Substitutions in a minibinder against a BadF/BadG/BcrA/BcrD-type ATPase domain

The binder covers a surface near the C-terminus of an Actinomycetes protein containing a BadF/BadG/BcrA/BcrD-type ATPase domain. This surface consists of a helix and neighbouring loops, where hydrophobic side chains lie among acidic residues and exposed backbone.

Target sequence: MRTVLGVDGGQSGIRIKSSAQPGTVEVDGVSRLEGDTMRSVANAVANAWRHGRFEPVDRVVLGLTTSPPDAASASRLGALVAATTGAREVWVADDTVTAHAGALSAEPGVSLITGTGVGCLALTAGGEARAIDGHGYLLGDAGGGFWIGSRGVSAVLKQLDGRGETTVLTERAENQFAGLHSLAIRLHSVHRPVNRISQFARDVLTAAVEGDEVANAIVNEAARELFMTARVGLQWVGPDAPLALGGKLLGPNTVLFERLVELLAADGLSFRPADGSSLEGALLLGAGESDSIYRGLIHVWKEEPSS

Starting binder, 70 residues: MAFNYKNPEDFANKNLEYFIKQVKKRGLEDFLKSDQFEMVFFQLKIRLKKSPERFERFIKVLKEELKKIL

Computed backbone of the complex, before any changes:
Amino acid sequence: MRTVLGVDGGQSGIRIKSSAQPGTVEVDGVSRLEGDTMRSVANAVANAWRHGRFEPVDRVVLGLTTSPPDAASASRLGALVAATTGAREVWVADDTVTAHAGALSAEPGVSLITGTGVGCLALTAGGEARAIDGHGYLLGDAGGGFWIGSRGVSAVLKQLDGRGETTVLTERAENQFAGLHSLAIRLHSVHRPVNRISQFARDVLTAAVEGDEVANAIVNEAARELFMTARVGLQWVGPDAPLALGGKLLGPNTVLFERLVELLAADGLSFRPADGSSLEGALLLGAGESDSIYRGLIHVWKEEPSS
Amino acid sequence: MAFNYKNPEDFANKNLEYFIKQVKKRGLEDFLKSDQFEMVFFQLKIRLKKSPERFERFIKVLKEELKKIL
Repeated sequence: MRTVLGVDGGQSGIRIKSSAQPGTVEVDGVSRLEGDTMRSVANAVANAWRHGRFEPVDRVVLGLTTSPPDAASASRLGALVAATTGAREVWVADDTVTAHAGALSAEPGVSLITGTGVGCLALTAGGEARAIDGHGYLLGDAGGGFWIGSRGVSAVLKQLDGRGETTVLTERAENQFAGLHSLAIRLHSVHRPVNRISQFARDVLTAAVEGDEVANAIVNEAARELFMTARVGLQWVGPDAPLALGGKLLGPNTVLFERLVELLAADGLSFRPADGSSLEGALLLGAGESDSIYRGLIHVWKEEPSS
Repeated sequence: MAFNYKNPEDFANKNLEYFIKQVKKRGLEDFLKSDQFEMVFFQLKIRLKKSPERFERFIKVLKEELKKIL
């Protein structure tokens, strides 16, 4: 039986797990703003590897937010990870690929996973794929944690400037960010500002439940953005395809989840909960063959045969 | 008809299959406590609230199918 190391490399952390032993090891994540991103990812994997004292594995599968820009970069990352893990094969994919595999148990369909950003992948039985949104925090990821949190912070700043309505988000920001003085400057200067601002999304959701109209408007817009993204995916794959929802902001009893499901139902659409995590998806993919419905989305590095 | 499910019967059948799969995977009690159960139950309430008879039939069939595996 082939042993697999799954790697889930998000902005909030890099997590690894082996199919041969229990337990997950997590280390700090890799920012998109760092220089040599492939080296940084490899170093984070090596750090987690040593911390967890993992045994060598046959194959590594990486699902990365900061996926390699080209085949050469993916091969370089593969070689570095192989040197750490002893693996003879290293598979490199975008995190939406491993998230899809985890959410849908490697079946065709549409995955919509929220975290700091938004991942939506539509994949047909024939292996044709389309990513919807996922354009990053600057230009997209509409309805994700940073998108919601940044709009919450913006509303606070508008209130402080006299440009916006009174909102309980201002009091919540004062608590969460240790005061309101120089708030914009301080948030631009913190370590991992995208993650820090994304953490404010929970305050926005809570404020909406408590009746704050500013927060309520933000959450309604987030739900509509996620609905549009999911609907595009379903239109692309076909009317009978499953839609899997996952991620912490779309958990049960969250106002965002409830409003999204109401929009889906009003349009005659349904969902199922994600079957598993991105990390579980990486393990599932690695247990199979590279010639799957994911074949066009995975870069395979193989150790060259010794002569 | 639903985009993913063409009629209410197909919707009910797919959710029944999902519940049975989850109970086989993790056991009844663990499934009923799970996030997955709460999410699907919310969807059922929205889609079936106008048809109490369909909801009661879904529960009856679910109980019958669970007896076969428990």

Nothing here has been measured: every structure and every outcome is a computed prediction.

In the starting model, the binder's third helix lies across the target's Pro252, Phe257, Val261, Phe271 and Pro273. Its first helix and N-terminal loop reach the target around Ala241, Ser270 and Asp275. Throughout, residues numbered up to 70 belong to the binder, and those above 200 to the target. Each mutant is made from, and compared with, the parent sequence, meaning the best design so far.

Mutant 1 is Ala2Gly + Tyr5Ser + Phe41Trp. Tyr5, in the N-terminal loop, only grazes the target's Ser270, while Ala2 and the third helix's Phe41 have no lasting contact. Predicted binding improves, and this mutant becomes the parent sequence. Gly2 brushes Asp240, Ser5 brushes Gly268 and Trp41 stays clear of the target, while the unchanged Phe3 now rests against Asp240. Smaller side chains may let the loop settle differently, but no single substitution can be credited.

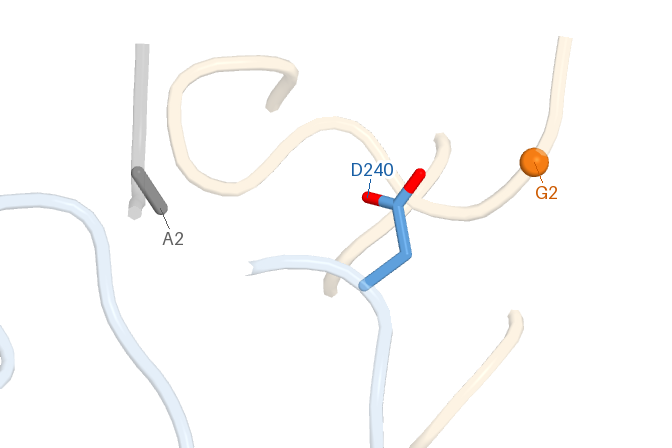
Ala2Gly near the target's Asp240, with the old binder laid onto the new pose, the old side chain in gray, the new in orange and target residues in blue. Dashes in these pictures mark polar contacts in a single prediction; the text counts only contacts that most of the models share.

Mutant 2 is Gln36Lys, in the third helix, where the glutamine lies against the target's Pro273. One would expect it to bind about as tightly as the parent sequence, which is retained. Lysine keeps that contact and reaches Asp275, without a salt bridge. The Phe3 contact with Asp240 and the hydrogen bond from Glu38 to Asn253 both disappear, possibly offsetting any gain.

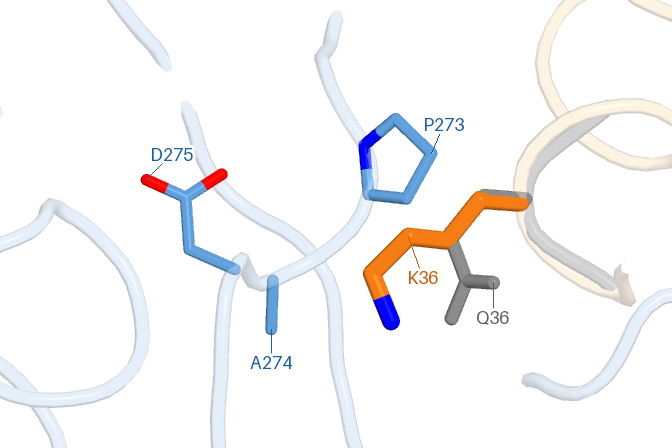
Gln36Lys with the target's Pro273, Ala274 and Asp275.

Mutant 3 is Tyr18Phe, which removes the hydroxyl from a first-helix ring lying against the target's Arg272 and Pro273. The predicted outcome for target engagement is a loss. Phenylalanine holds on to Pro273 but no longer meets Arg272. The full length and polar tip of tyrosine probably suit this partly charged surface better.

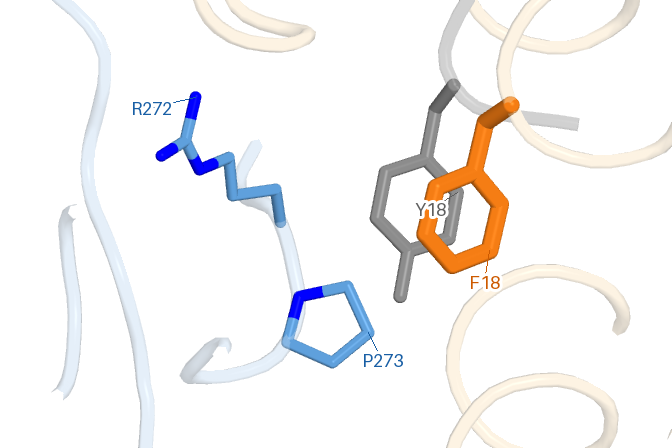
Tyr18Phe with the target's Arg272 and Pro273.

Mutant 4 is Gly2Met + Val40Ala + Gln43Gly. Gly2 grazes the target's Asp240, Val40 sits on Pro273, and Gln43 lies against Ser270 and Phe271, hydrogen bonding to the latter's backbone. Modelled binding deteriorates sharply. Met2 and Ala40 keep their predecessors' contacts, but Gly43 only skims Val261 and Phe271, and a new hydrogen bond from Gln36 to the Ala274 backbone does not compensate. Position 43 is the likeliest cause, since glycine removes a polar anchor and tends to destabilize helices, though this mutant does not isolate it.

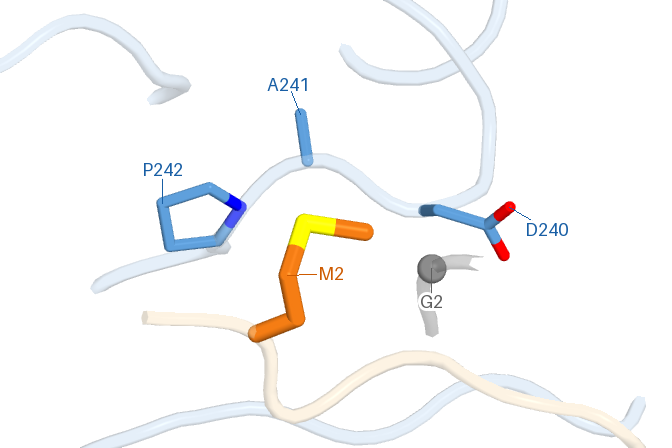
Gly2Met with the target's Asp240, Ala241 and Pro242, the old binder laid onto the new pose.

Mutant 5 is Phe3His + Lys6Ala + Gln36Met. In the parent sequence, Phe3 rests on the target's Asp240, Lys6 lightly touches Gly268 and Gln36 meets Pro273. This variant is expected to bind just as tightly, and it is not carried forward. His3 shifts to Pro239, while Ala6 and Met36 keep the same partners. These positions seem tolerant, although opposing effects could be cancelling.

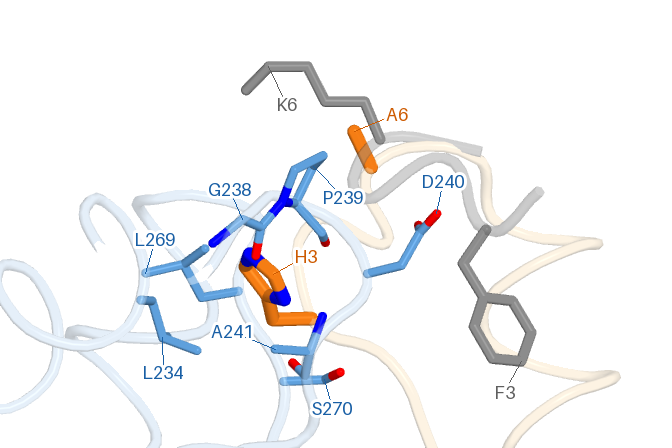
Phe3His and Lys6Ala beside target residues including Leu234, Pro239, Asp240 and Ser270, the old binder laid onto the new pose.

Mutant 6 is Ile46Leu, at a third-helix position that contacts Val261 and Glu262 on the target's helix. The computed outcome is no change, so isoleucine stays. Leucine covers the same residues, and Phe3 moves from Asp240 to Ser270. Either aliphatic shape apparently fits here.

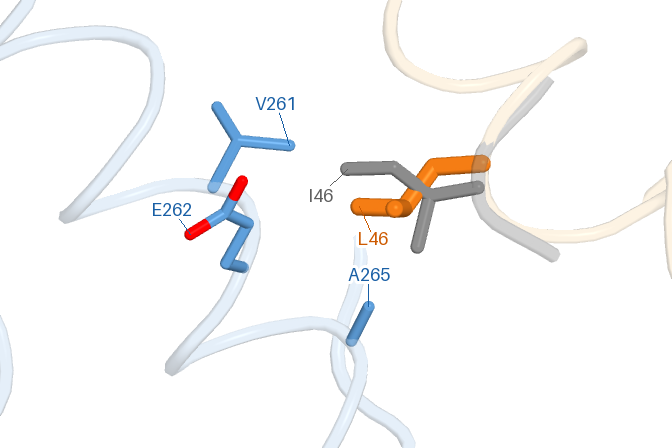
Ile46Leu with the target's Val261, Glu262 and Ala265.

Mutant 7 is Lys6Tyr + Tyr18Ile + Phe42Tyr. Lys6 grazes the target's Gly268, Tyr18 lies on Arg272 and Pro273, and Phe42 nestles against Phe257, Glu258 and Val261. Predicted binding deteriorates severely. The binder can no longer be placed reliably, so there are no contacts to explain the result. Losing Tyr18 is a plausible contributor given mutant 3, but the other substitutions cannot be excluded.

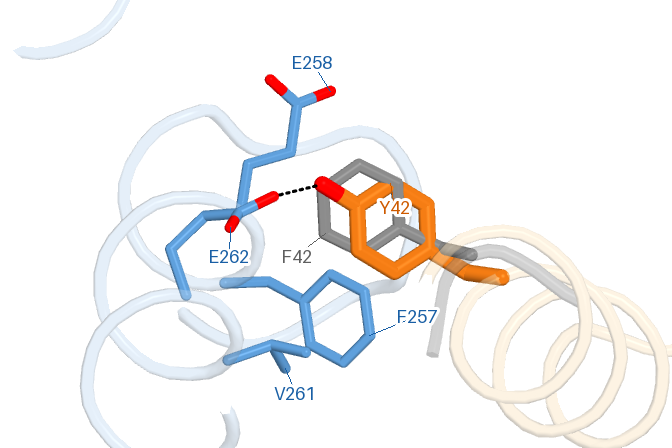
Phe42Tyr with the target's Phe257, Glu258, Val261 and Glu262.

Mutant 8 is Asn4Gly + Tyr18Leu + Val40Gln. Asn4 has only a glancing contact with the target's Asp240, Tyr18 covers Arg272 and Pro273, and Val40 also touches Pro273. One would expect weaker binding than with the parent sequence. Leu18 keeps Arg272 but loses Pro273, which Gln40 still touches. The loop rearranges, with Gly4 and Phe3 forming backbone hydrogen bonds to Asp267 and Phe3 moving to Arg231 and Gln235. Meanwhile Glu38 lets go of Asn253, and Ile46 of Glu262. Incomplete coverage at position 18 may again contribute.

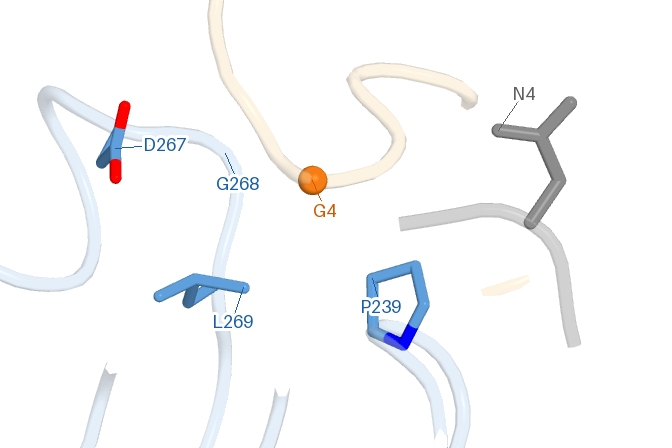
Asn4Gly with the target's Pro239, Asp267, Gly268 and Leu269, the old binder laid onto the new pose.

Mutant 9 is Lys14Glu + Gln22Asn + Phe42Tyr. In the first helix, Lys14 and Gln22 just reach the target's Asp240 and Asp275 respectively, while Phe42 lies on Phe257, Glu258 and Val261. Predicted engagement is essentially unchanged, and the parent sequence stands. Glu14 hydrogen bonds to Ser270, Asn22 leaves the interface, and Tyr42 keeps the ring contacts while adding a hydrogen bond to Glu262. Exposed hydrogen bonds compete with water, which may be why they bring no net gain. Tyr42 can be accommodated, so it is unlikely to explain mutant 7 alone.

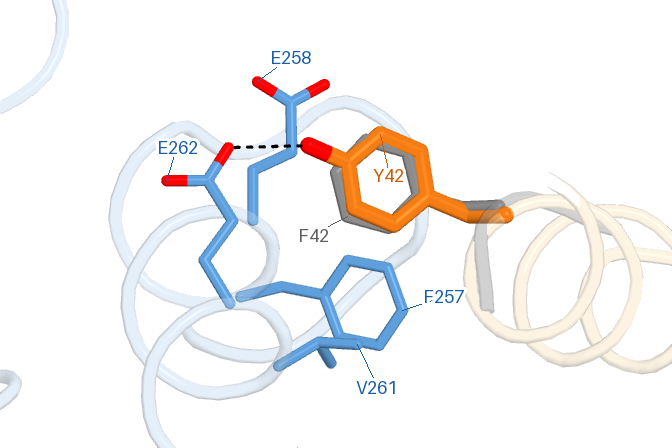
Phe42Tyr alongside the target's Phe257, Glu258, Val261 and Glu262.

Mutant 10 is Phe3Arg + Met39Leu + Ile46Lys. Phe3 touches the target's Asp240, Met39 sits among Pro252, Phe257, Phe271 and Pro273, and Ile46 meets Val261 and Glu262. Modelled binding deteriorates greatly. No dependable arrangement of the complex emerges, leaving the cause uncertain. Branched leucine may fit the hydrophobic pocket less well than flexible methionine, and lysine may put a charge too close to Val261.

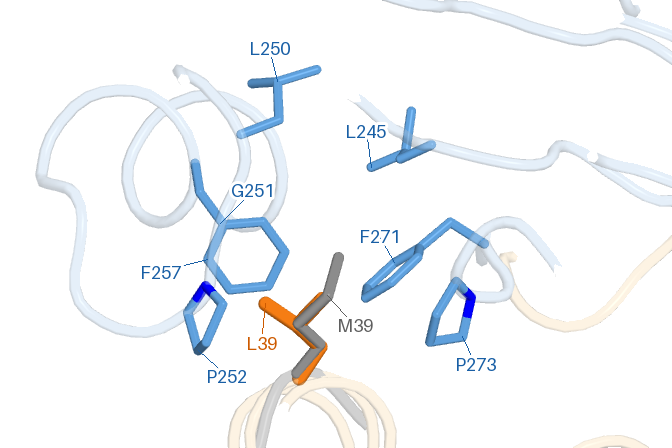
Met39Leu among target residues including Pro252, Phe257, Phe271 and Pro273, the variant laid onto the earlier design's pose.

Mutant 11 is Phe42Tyr + Gln43Arg + Arg47Ser, all in the third helix. Phe42 covers the target's Phe257, Glu258 and Val261, Gln43 meets Ser270 and bonds to the Phe271 backbone, and Arg47 touches Ala265 and bonds to the Leu269 backbone. This variant is expected to bind far more weakly. Tyr42 behaves as in mutant 9, and Ser47 loses the target. Arg43 preserves the bond to Phe271 but loses Ser270, as does Phe11, despite new hydrogen bonds from Asn4 to the Pro239 and Ser270 backbone. Arginine may be too bulky at position 43, though its effect cannot be separated from that of Ser47.

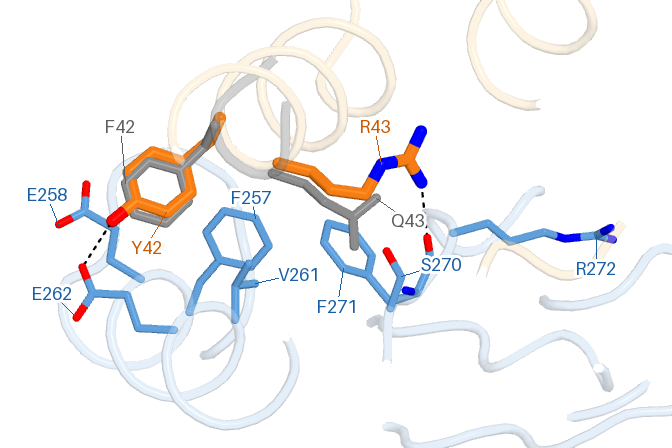
Phe42Tyr and Gln43Arg with target residues including Phe257, Val261, Glu262, Ser270 and Phe271.

Mutant 12 is Gln43Ile, replacing the amide that lies against the target's Ser270 and Phe271 and bonds to the Phe271 backbone. The computed outcome is a large loss. Isoleucine contacts Phe257, Val261, Phe271 and Pro273, but its side chain cannot hydrogen bond. Met39 loses Phe271 and Gln36 loses Pro273, while new polar contacts from Tyr18 and Lys21 fail to compensate. Together with mutants 4 and 11, this suggests that the site needs both the hydrogen bond and the shape of glutamine.

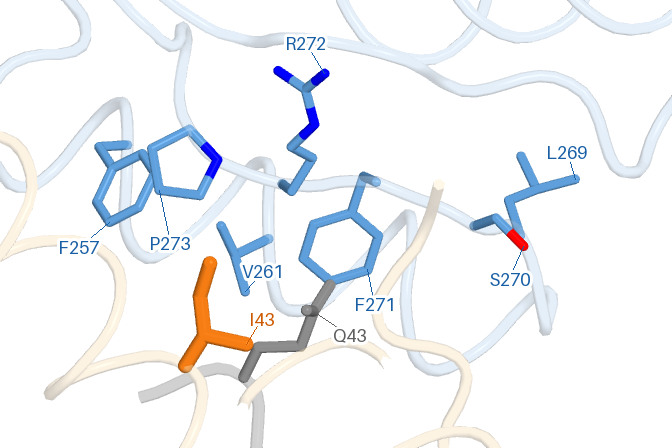
Gln43Ile with target residues including Phe257, Val261, Ser270, Phe271 and Pro273.

Mutant 13 is Arg47Met, where the arginine touches the target's Ala265 and hydrogen bonds to the Leu269 backbone. Predicted binding improves, and this mutant becomes the parent sequence. Methionine makes no lasting target contact, but Phe11 now reaches Ala265 and Leu269, and Lys14 bonds to the Pro239 backbone. The benefit appears indirect, perhaps because the first helix can approach more closely. Phe11 gains no such contacts with Ser47 in mutant 11, so merely removing arginine may not suffice.

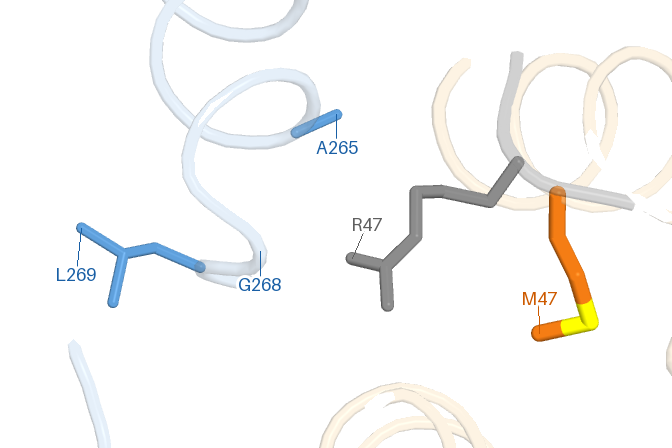
Arg47Met with the target's Ala265, Gly268 and Leu269.

Mutant 14 is Asn7Asp, at a loop position with no persistent target contact. One would expect binding as tight as that of the parent sequence, which is kept. Aspartate also stays away from the target, presumably too far for its charge to matter.

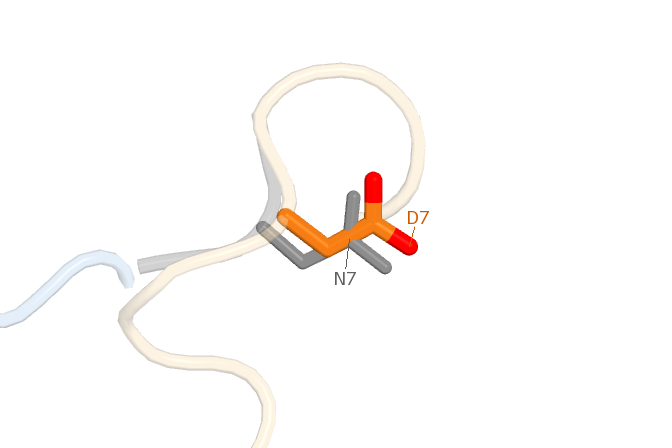
Asn7Asp, with no target residue close enough to be drawn.

Mutant 15 is Lys14Met. The lysine now lies against the target's Asp240 and hydrogen bonds to the Pro239 backbone. The predicted outcome is a large loss of engagement. Methionine merely grazes Ser270, and Phe11 loses Ala265. Glutamate was tolerated here in mutant 9, in the earlier parent sequence and with its own hydrogen bond, so the need may be for a polar partner to these loops more than for positive charge itself.

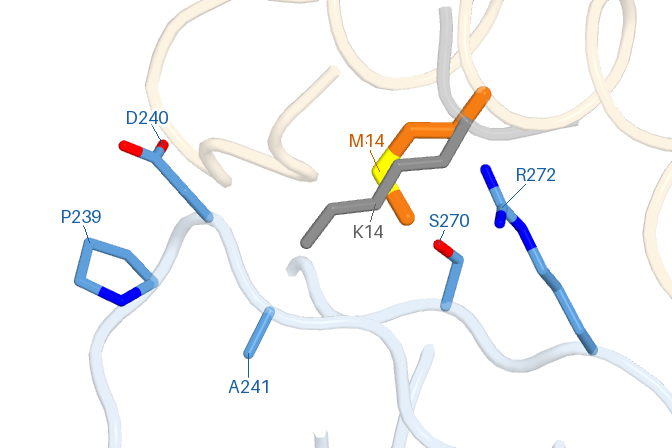
Lys14Met with target residues including Pro239, Asp240 and Ser270.

The best design overall is mutant 13, carrying Ala2Gly + Tyr5Ser + Phe41Trp + Arg47Met. It is predicted to bind far better than the starting binder, with a confidently modelled interface.

Final sequence: MGFNSKNPEDFANKNLEYFIKQVKKRGLEDFLKSDQFEMVWFQLKIMLKKSPERFERFIKVLKEELKKIL

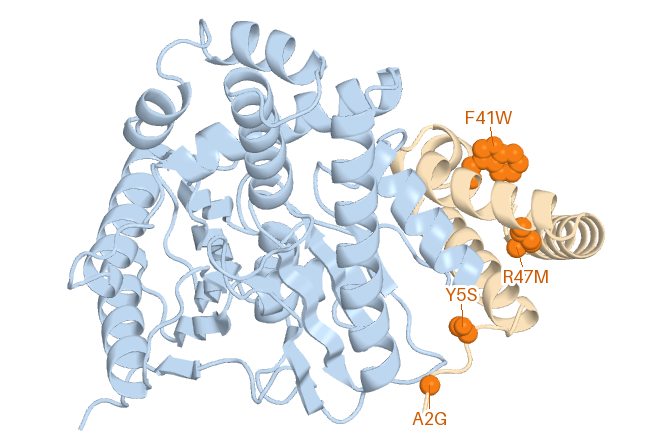
The whole final complex, with the target in pale blue, the binder in pale orange and the side chains that differ from the start as orange spheres.

For this target, the predictions favor a hydrophobic third-helix face built around a polar anchor. Gln43 supplies that anchor at the target's Phe271 backbone and is best left alone. Around it sit Met39, in the pocket between Pro252, Phe257, Phe271 and Pro273, an aromatic ring at position 42, and isoleucine or leucine at 46. The importance of Met39 is inferred from its contacts and one combined mutant.

On the first helix, the predictions favor tyrosine at 18 to span the target's Arg272 and Pro273, and a hydrogen-bonding residue at 14, with lysine suiting the final design. Methionine is preferred to arginine at 47, apparently giving Phe11 access to Ala265 and Leu269. Positions 7 and 36 accept the alternatives tried. The changes to avoid are replacing Gln43, trimming Tyr18 and making position 14 nonpolar, and extra contacts alone are no reason to expect tighter binding.